# Substitutions in a minibinder against a WYL domain-containing protein

The target was a WYL domain-containing protein from Hyphomonadaceae, and the sequence used may represent a single domain of it. Its binding site consisted of an exposed β-strand and neighbouring helices rich in charged residues.

Target sequence: MQPVIVDAGLVPVSFRKRPADRLDVAIVREAMRERRKMYLDYEDEKGAVSERVIWPFLIAYSEDTRMICAWCELRQDFRHFRTDRVRKAGLLDEKIPERIALLRRRWEERRRQEREVCTENAPDAET

Starting minibinder, 67 residues: QEIIQISNYFLEVDLIEEYGGKYEFEAKVYKMVNGNLVEVEDVIVIVSSEEKLRIVMKEVPEVLDSQ

Predicted starting complex, target first:
């Protein structure tokens, strides 16, 4: 697949963006609005760089960071991508094969299940 | 869960327990349009205290773009 790459270093509609290669969330919102896949070149917490195709469905805003909530094709799982760790991003012509609302609902159910598993692990250990 | 109004926006706030017994406030965002609440479906807000909801809401594009 040939991604169309948009350099995330666009300076500022808002100077709130982190250093160079910051992602403008407008491209992520466009992907969600048009139900289009995205390409990311992403550096994780440990500095490991990887390329992946994602299906974004939600942006989480918090006091210190913004995260793209998406299904990750490389991991075949839901992931949260900090926008300040995206080195490059691009919109792809390929459509996300699921409705955005359904992806969000599945993600919410997964988070609920993970909270329940975390609580239940203590009972497995107590005897 | 709790409903908080910030300007023309309504936040449906849930208190979520994280690992280690710490809590976060998770909010879905709604905008009143012609008498109807309409969710801003691509946004969620996550904060460590309710007072920070007003701060983080300023970063949401709908709030920035609203007139």
């Amino acid at each position: 697949m040939q991604p169309v790459i948009v350099d995330a270093g666009l300076v500022p509609v808002s100077f709130r963006k982190r250093p160079a290669d910051r992602l403008d969330v407008a491209i992520v919102r466009e992907a969600m609005r048009e139900r289009r896949k995205m390409y990311l070149d992403y550096e994780d917490e440990k500095g490991a760089v990887s390329e992946r195709v994602i299906w974004p469905f939600l942006i989480a805003y918090s006091e210190d960071t913004r995260m793209i909530c998406a299904w990750c094709e490389l991991r075949q799982d839901f992931r949260h991508f900090r926008t300040d760790r995206v080195r490059k991003a691009g919109l792809l012509d390929e459509k996300i094969p699921e409705r955005i609302a359904l992806l969000r609902r599945r993600w919410e159910e997964r988070r609920r299940q993970e909270r329940e598993v975390c609580t239940e692990n203590a009972p497995d250990a107590e005897t | 869960q709790e409903i908080i109004q910030i300007s023309n926006y309504f936040l449906e706030v849930d208190l979520i327990e994280e690992y280690g017994g710490k809590y976060e406030f998770e909010a879905k965002v709604y905008k009143m349009v012609n008498g109807n609440l309409v969710e801003v479906e691509d946004v969620i807000v996550i904060v460590s205290s309710e007072e920070k909801l007003r701060i983080v809401m300023k970063e949401v594009p709908e709030v920035l773009d609203s007139q």

In the starting model, the binder's fourth strand paired with the target strand through backbone hydrogen bonds from binder D42, I44 and I46 to target I59 and Y61. The binder's helix lay against target Y61, S62 and E63, and salt bridges reached target R29, E63, R104, E108 and R111.

All structures and binding effects were predictions from computer models of the interface, not measurements. Each step altered the best design so far, called the template, and every substitution was in the binder.

1. I44E had a strongly negative predicted effect. In the template, I44 sat on the fourth strand with its side chain against target L58 and A60. The variant could not be placed reliably on the target, so its contacts were unknown. A likely cause was the cost of stripping water from a charged group to set it on a nonpolar surface. The starting design remained the template.

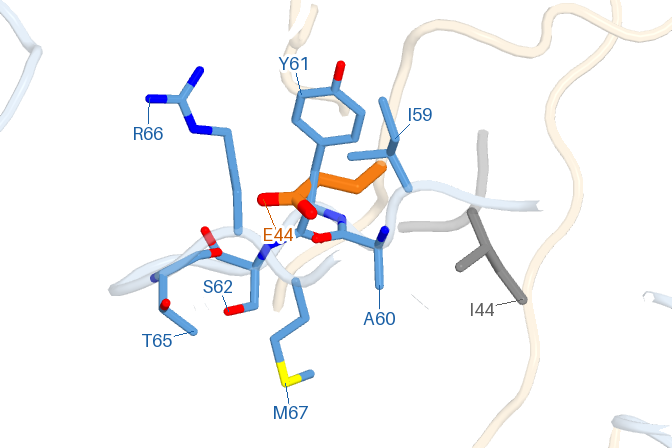
I44E, with the variant overlaid on the template's pose, showing the old side chain in gray, the new one in orange and target residues, including I59, A60 and Y61, in blue. Each close-up shows one of several predicted models, with close polar atoms joined by dashes; the description keeps to bonds found in a majority of the models.

2. With V40I + I44L, the modelled interaction got stronger. L44 preserved the backbone pairing and the contact with target L58, and lay against target W107 where isoleucine had met A60. Position 40, on the same strand, stayed marginal: valine grazed target R29, and isoleucine grazed R29 and R104. Leucine branches farther from the backbone than isoleucine, which may have helped it reach the tryptophan, but neither substitution was tested alone. Both were carried into the new template.

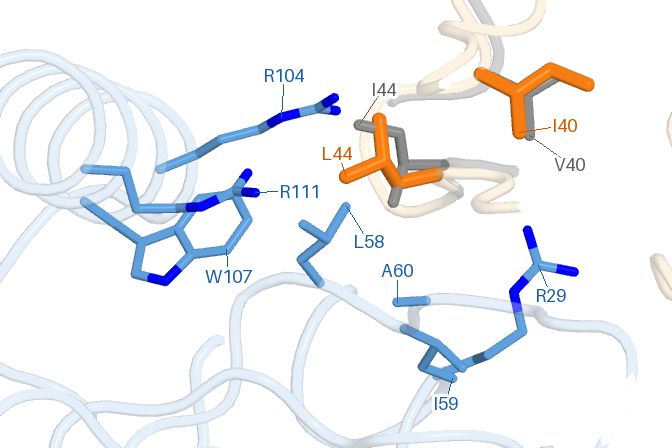
V40I + I44L with target R29, L58, A60, R104 and W107.

3. E26D + L44F left the modelled interaction about as strong as before. F44 kept target L58 and W107 and also met A60 and R111. On the third strand, the shorter D26 formed a salt bridge with target R104 instead of R111. The binder shifted, gaining bridges from its E17 and E24 to target R115 and R111, while its E39 and E41 lost their bonds to target R104. Gains and losses may have cancelled, and the template was kept.

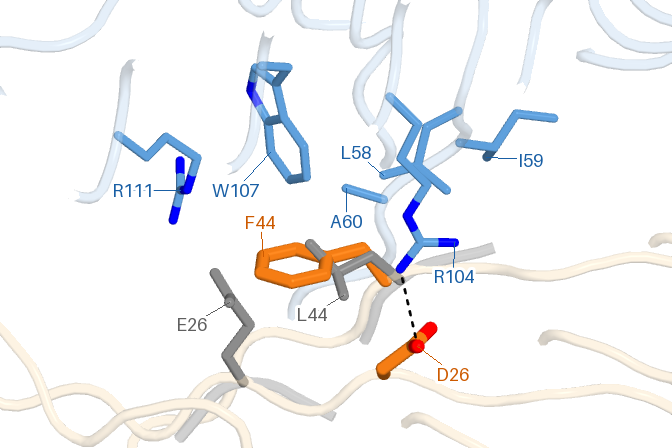
E26D + L44F with target L58, A60, R104, W107 and R111.

4. The predicted effect of E17Q was neutral. This second-strand residue only brushed target R115, whether as an acid or as an amide. Its charge apparently contributed little in this pose, and the substitution was not adopted.

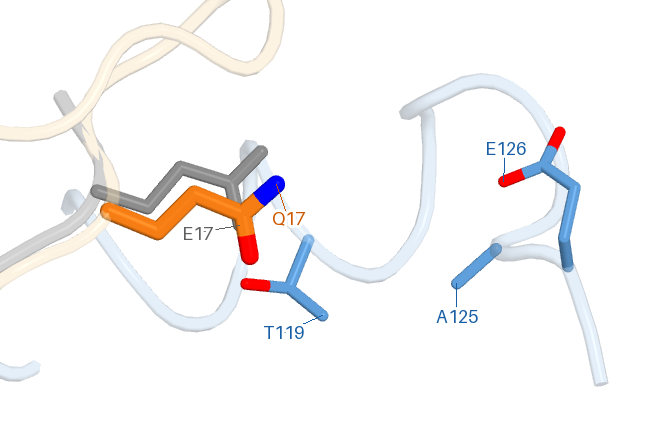
E17Q with target T119, A125 and E126.

5. E18K + I46N weakened the modelled interaction. Position 18, on the second strand, had no consistent target contact in either form, and N46 kept the backbone bond that I46 had made to target Y61. However, the pose changed and the binder's helix lost contacts: P61 left target R29 and Y61, and E62 lost its salt bridge to R29. The charge reversal or the more polar strand residue may have acted indirectly on how the binder sat. Neither was retained.

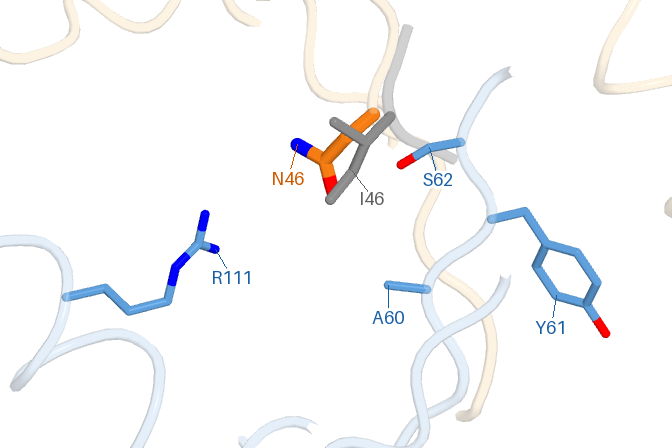
I46N with target A60, Y61, S62 and R111.

6. L44T made the modelled interaction much weaker. Threonine maintained the backbone bonds and touched target L58 and A60, but it did not reach W107 as leucine had. Binder P61 also lost contact with target R29. Since the original isoleucine had likewise missed W107, that loss was probably only part of the explanation. Threonine also offered less nonpolar surface and brought a hydroxyl into a hydrophobic patch. The template kept leucine.

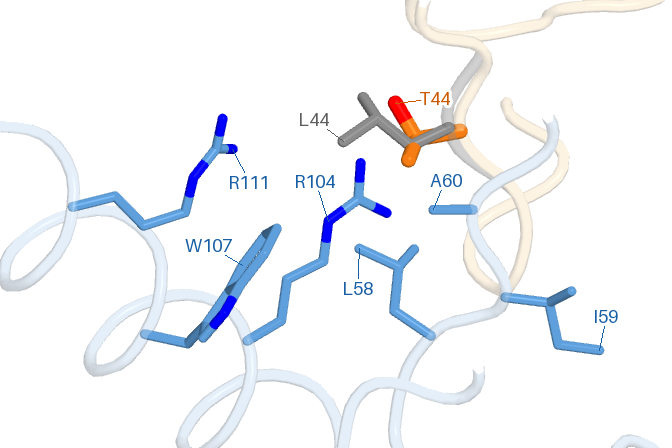
L44T with target L58, I59, A60 and W107.

7. For D42N + L44F, the predicted effect was strongly negative. D42, on the fourth strand, had formed a salt bridge with target R29, touched M32 and bonded to the backbone of I59. N42 exchanged these for a hydrogen bond to target R104, while F44 lay against L58, A60, R104 and W107. As the binder moved, its E26 and E39 lost salt bridges and its E17 and E24 gained them. Phenylalanine had been tolerated alongside D26 in step 3, so the penalty may have depended on this particular combination. The pair was discarded.

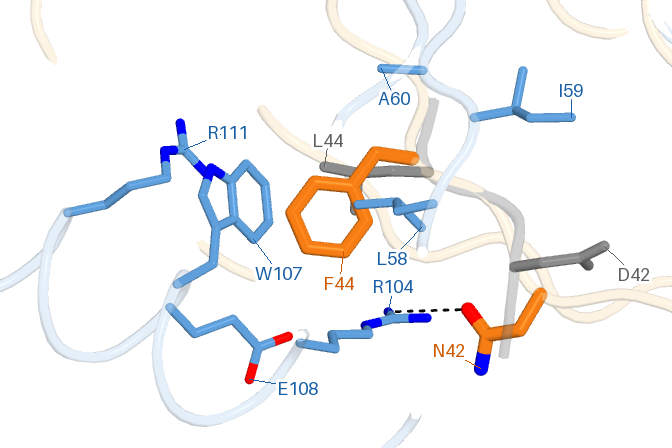
D42N + L44F with target L58, I59, A60, R104 and W107.

8. D42K produced no appreciable change in the modelled interaction. Lysine gave up the aspartate's contacts with target R29, M32 and I59 and only skimmed L58 and R104. In the altered pose, binder E24 paired with target R111, and binder E26 switched from R111 to R104, which may have compensated. The result suggested that losing the charge and contacts of D42 was not enough to explain step 7. The template stayed the same.

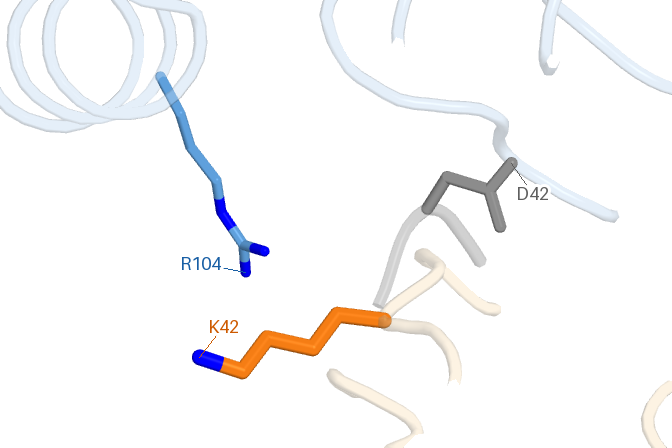
D42K with target R104, the earlier binder overlaid on the new pose.

9. The modelled interaction got weaker with K28S + E62R. K28, on the third strand, had formed a salt bridge with target E108, whereas serine made only a glancing contact with R104. E62, in the helix, had paired with target R29, whereas arginine found no lasting partner. The binder also shifted, separating its E59 from target R66 and its P61 from R29 and Y61. Lost charge pairing was a plausible cause, although the share of each substitution was unknown. Both were dropped.

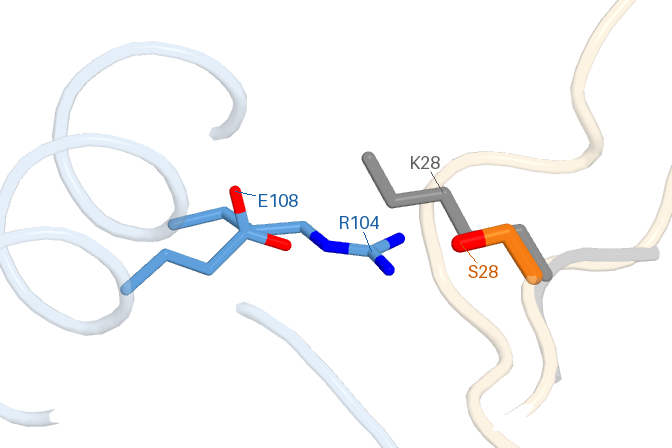
K28S with target R104 and E108.

10. G21A had essentially no predicted effect. Neither glycine nor alanine at this loop position made persistent contact with the target. The loop seemed to accommodate the added methyl group without benefit, and the template was unchanged.

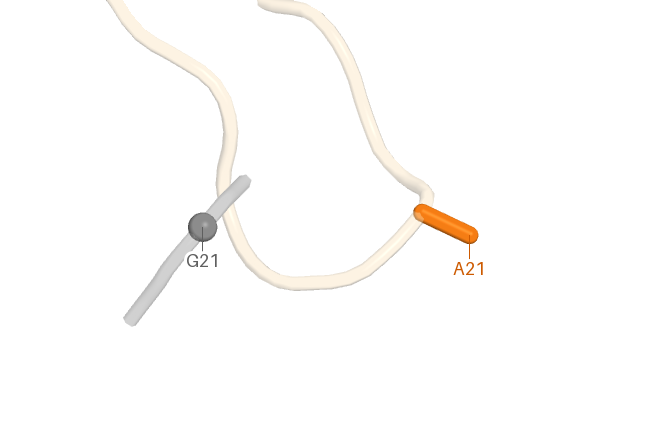
G21A, with the earlier binder overlaid on the new pose and no target residue near enough to be drawn.

11. L44D + I46Y greatly weakened the modelled interaction. Both positions kept their backbone bonds. D44 lost target W107 and formed a salt bridge with R104, but also came near the like charge of E108. Y46 added contact with target A60 and a hydrogen bond to R111. In the shifted pose, binder K22 and Y23 reached target D64 and S62, while binder E62 lost R29. Although the tyrosine's role was not isolated, the result agreed with steps 1 and 6 in suggesting that position 44 needed a nonpolar side chain. The pair was not kept.

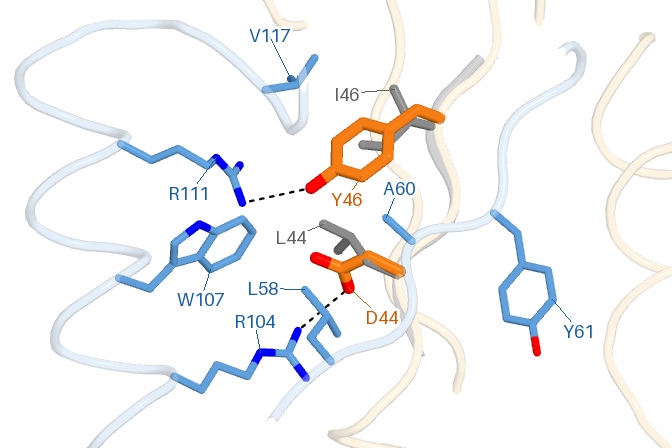
L44D + I46Y with target L58, A60, Y61, R104, W107 and R111.

12. The predicted effect of E41Q was negative. E41, on the fourth strand, had made a backbone hydrogen bond to target R104, whereas Q41 rested against R29. The binder moved, breaking the salt bridges from its E26 to target R111 and from its E39 to R104, although its E17 gained one to R115. An acid may have been preferable among these arginines, but the contacts gave no clear explanation, since similar losses had been tolerated in step 8. E41 was retained.

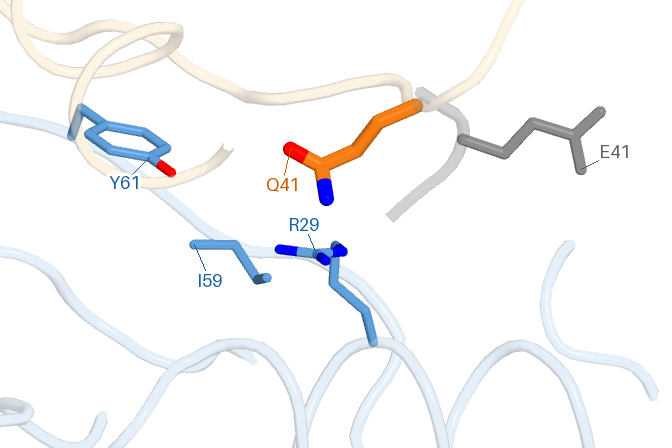
E41Q with target R29, I59 and Y61, the earlier binder overlaid on the new pose.

13. With E59D, the modelled interaction became far weaker. In the template, E59 extended from the helix to form a salt bridge with target R66. No dependable pose emerged for the variant, so the cause could only be inferred. Aspartate has the same charge but is shorter by a methylene group and less favourable in helices, and either difference could have mattered. The template kept glutamate.

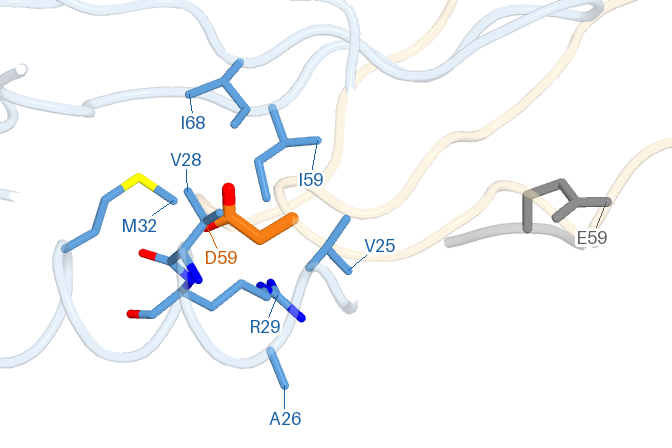
E59D, with the variant overlaid on the template's pose, shown with target V25, A26, R29, M32 and I59.

14. E26M had a positive predicted effect. Glutamate had formed a salt bridge with target R111, whereas methionine lay against L58, R104 and W107, joining binder L44 on the hydrophobic patch. The pose adjusted, and binder E17, E24 and E41 formed salt bridges with target R115, R111 and R29, respectively. Binder I16 left R115, and binder E39 and E41 lost their bonds to R104. The flexible nonpolar side chain probably improved burial of the patch while E24 took over the charge pairing. This variant became the template.

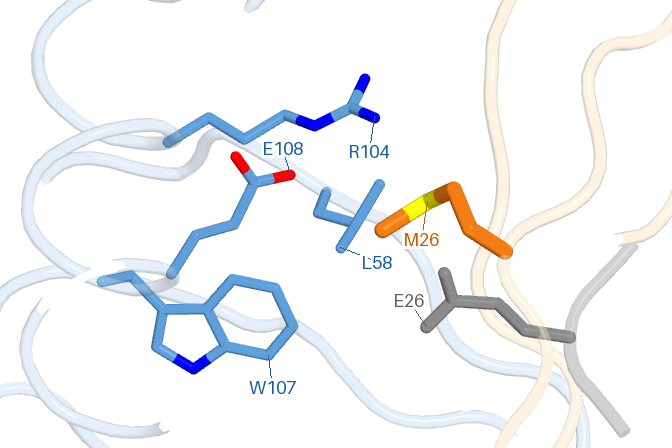
E26M with target L58, R104, W107 and E108, the earlier binder overlaid on the new pose.

15. Q67D made little difference to the modelled interaction. The binder's C-terminal glutamine had hydrogen-bonded to target D24 and R29 and touched A26. Aspartate kept the A26 contact and replaced the hydrogen bonds with a salt bridge to R29. The exchange appeared roughly even, and Q67 stayed in the template.

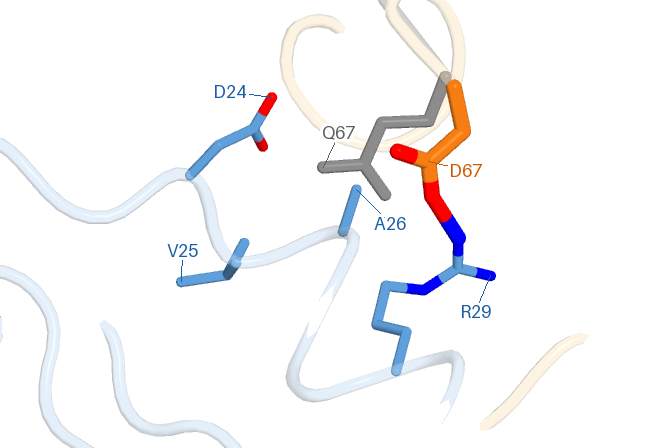
Q67D with target D24, V25, A26 and R29.

16. V56S + Q67F had a large negative predicted effect. V56, in the helix, had fitted against target Y61, S62 and E63, which the smaller, polar serine scarcely reached. F67 still touched target A26 but could not reproduce glutamine's hydrogen bonds, and binder E59 lost its contact with target Y61. Looser packing around Y61 and the loss of terminal hydrogen bonds could each have contributed. Neither substitution was adopted.

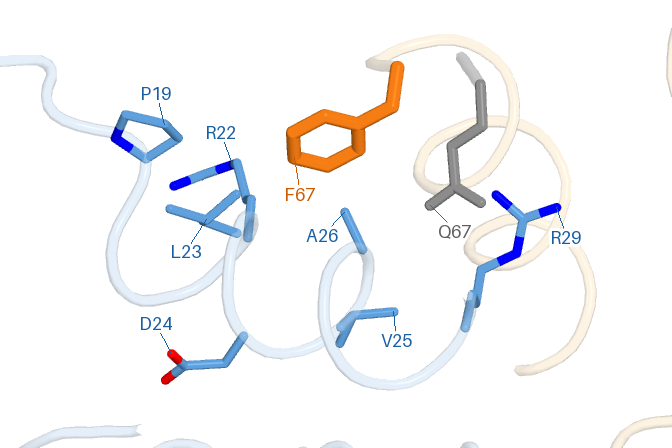
Q67F with target D24, V25, A26 and R29.

The best design was the template from step 14, carrying E26M + V40I + I44L. Its modelled interaction was much stronger than that of the starting design, and its interface was predicted with confidence.

Final sequence: QEIIQISNYFLEVDLIEEYGGKYEFMAKVYKMVNGNLVEIEDVLVIVSSEEKLRIVMKEVPEVLDSQ

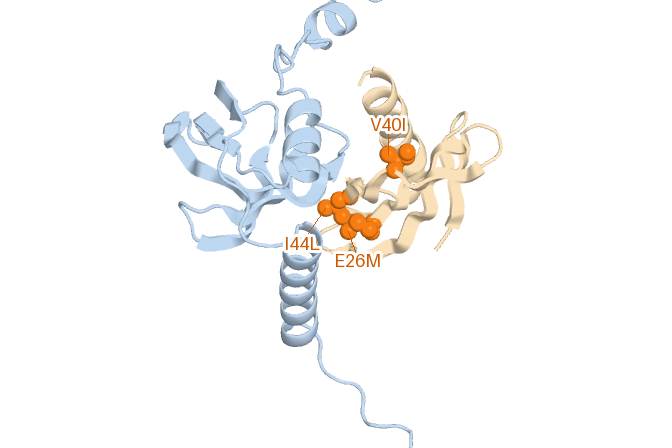
The final complex, with the target in pale blue, the binder in pale orange and the side chains of E26M + V40I + I44L as orange spheres.

Overall, the predictions favoured a binder that paired its backbone at positions 44 and 46 with target I59 and Y61 and covered target L58, A60 and W107 with nonpolar side chains. Leucine at 44, introduced together with I40, and methionine at 26 made the best combination tried, while phenylalanine at 44 brought no gain in either pairing. In the final model, binder V43, V56, V60 and V63 formed another hydrophobic cluster around target Y61.

Around these patches, the predictions favoured acidic side chains facing the target's arginines. The evidence was clearest for glutamate at binder positions 59 and 41, which finally paired with target R66 and R29. Binder E17 and E24 met target R115 and R111, binder S48 and K52 engaged target E63, and positions 17, 21, 42 and 67 each tolerated a substitution made alone. The changes to avoid, on these predictions, were a polar or charged residue at 44, a shorter acid at 59 and a neutral amide at 41. Paired substitutions also argued, less directly, against small polar residues at 46 and 56 and against removing the charges of K28 and E62 together.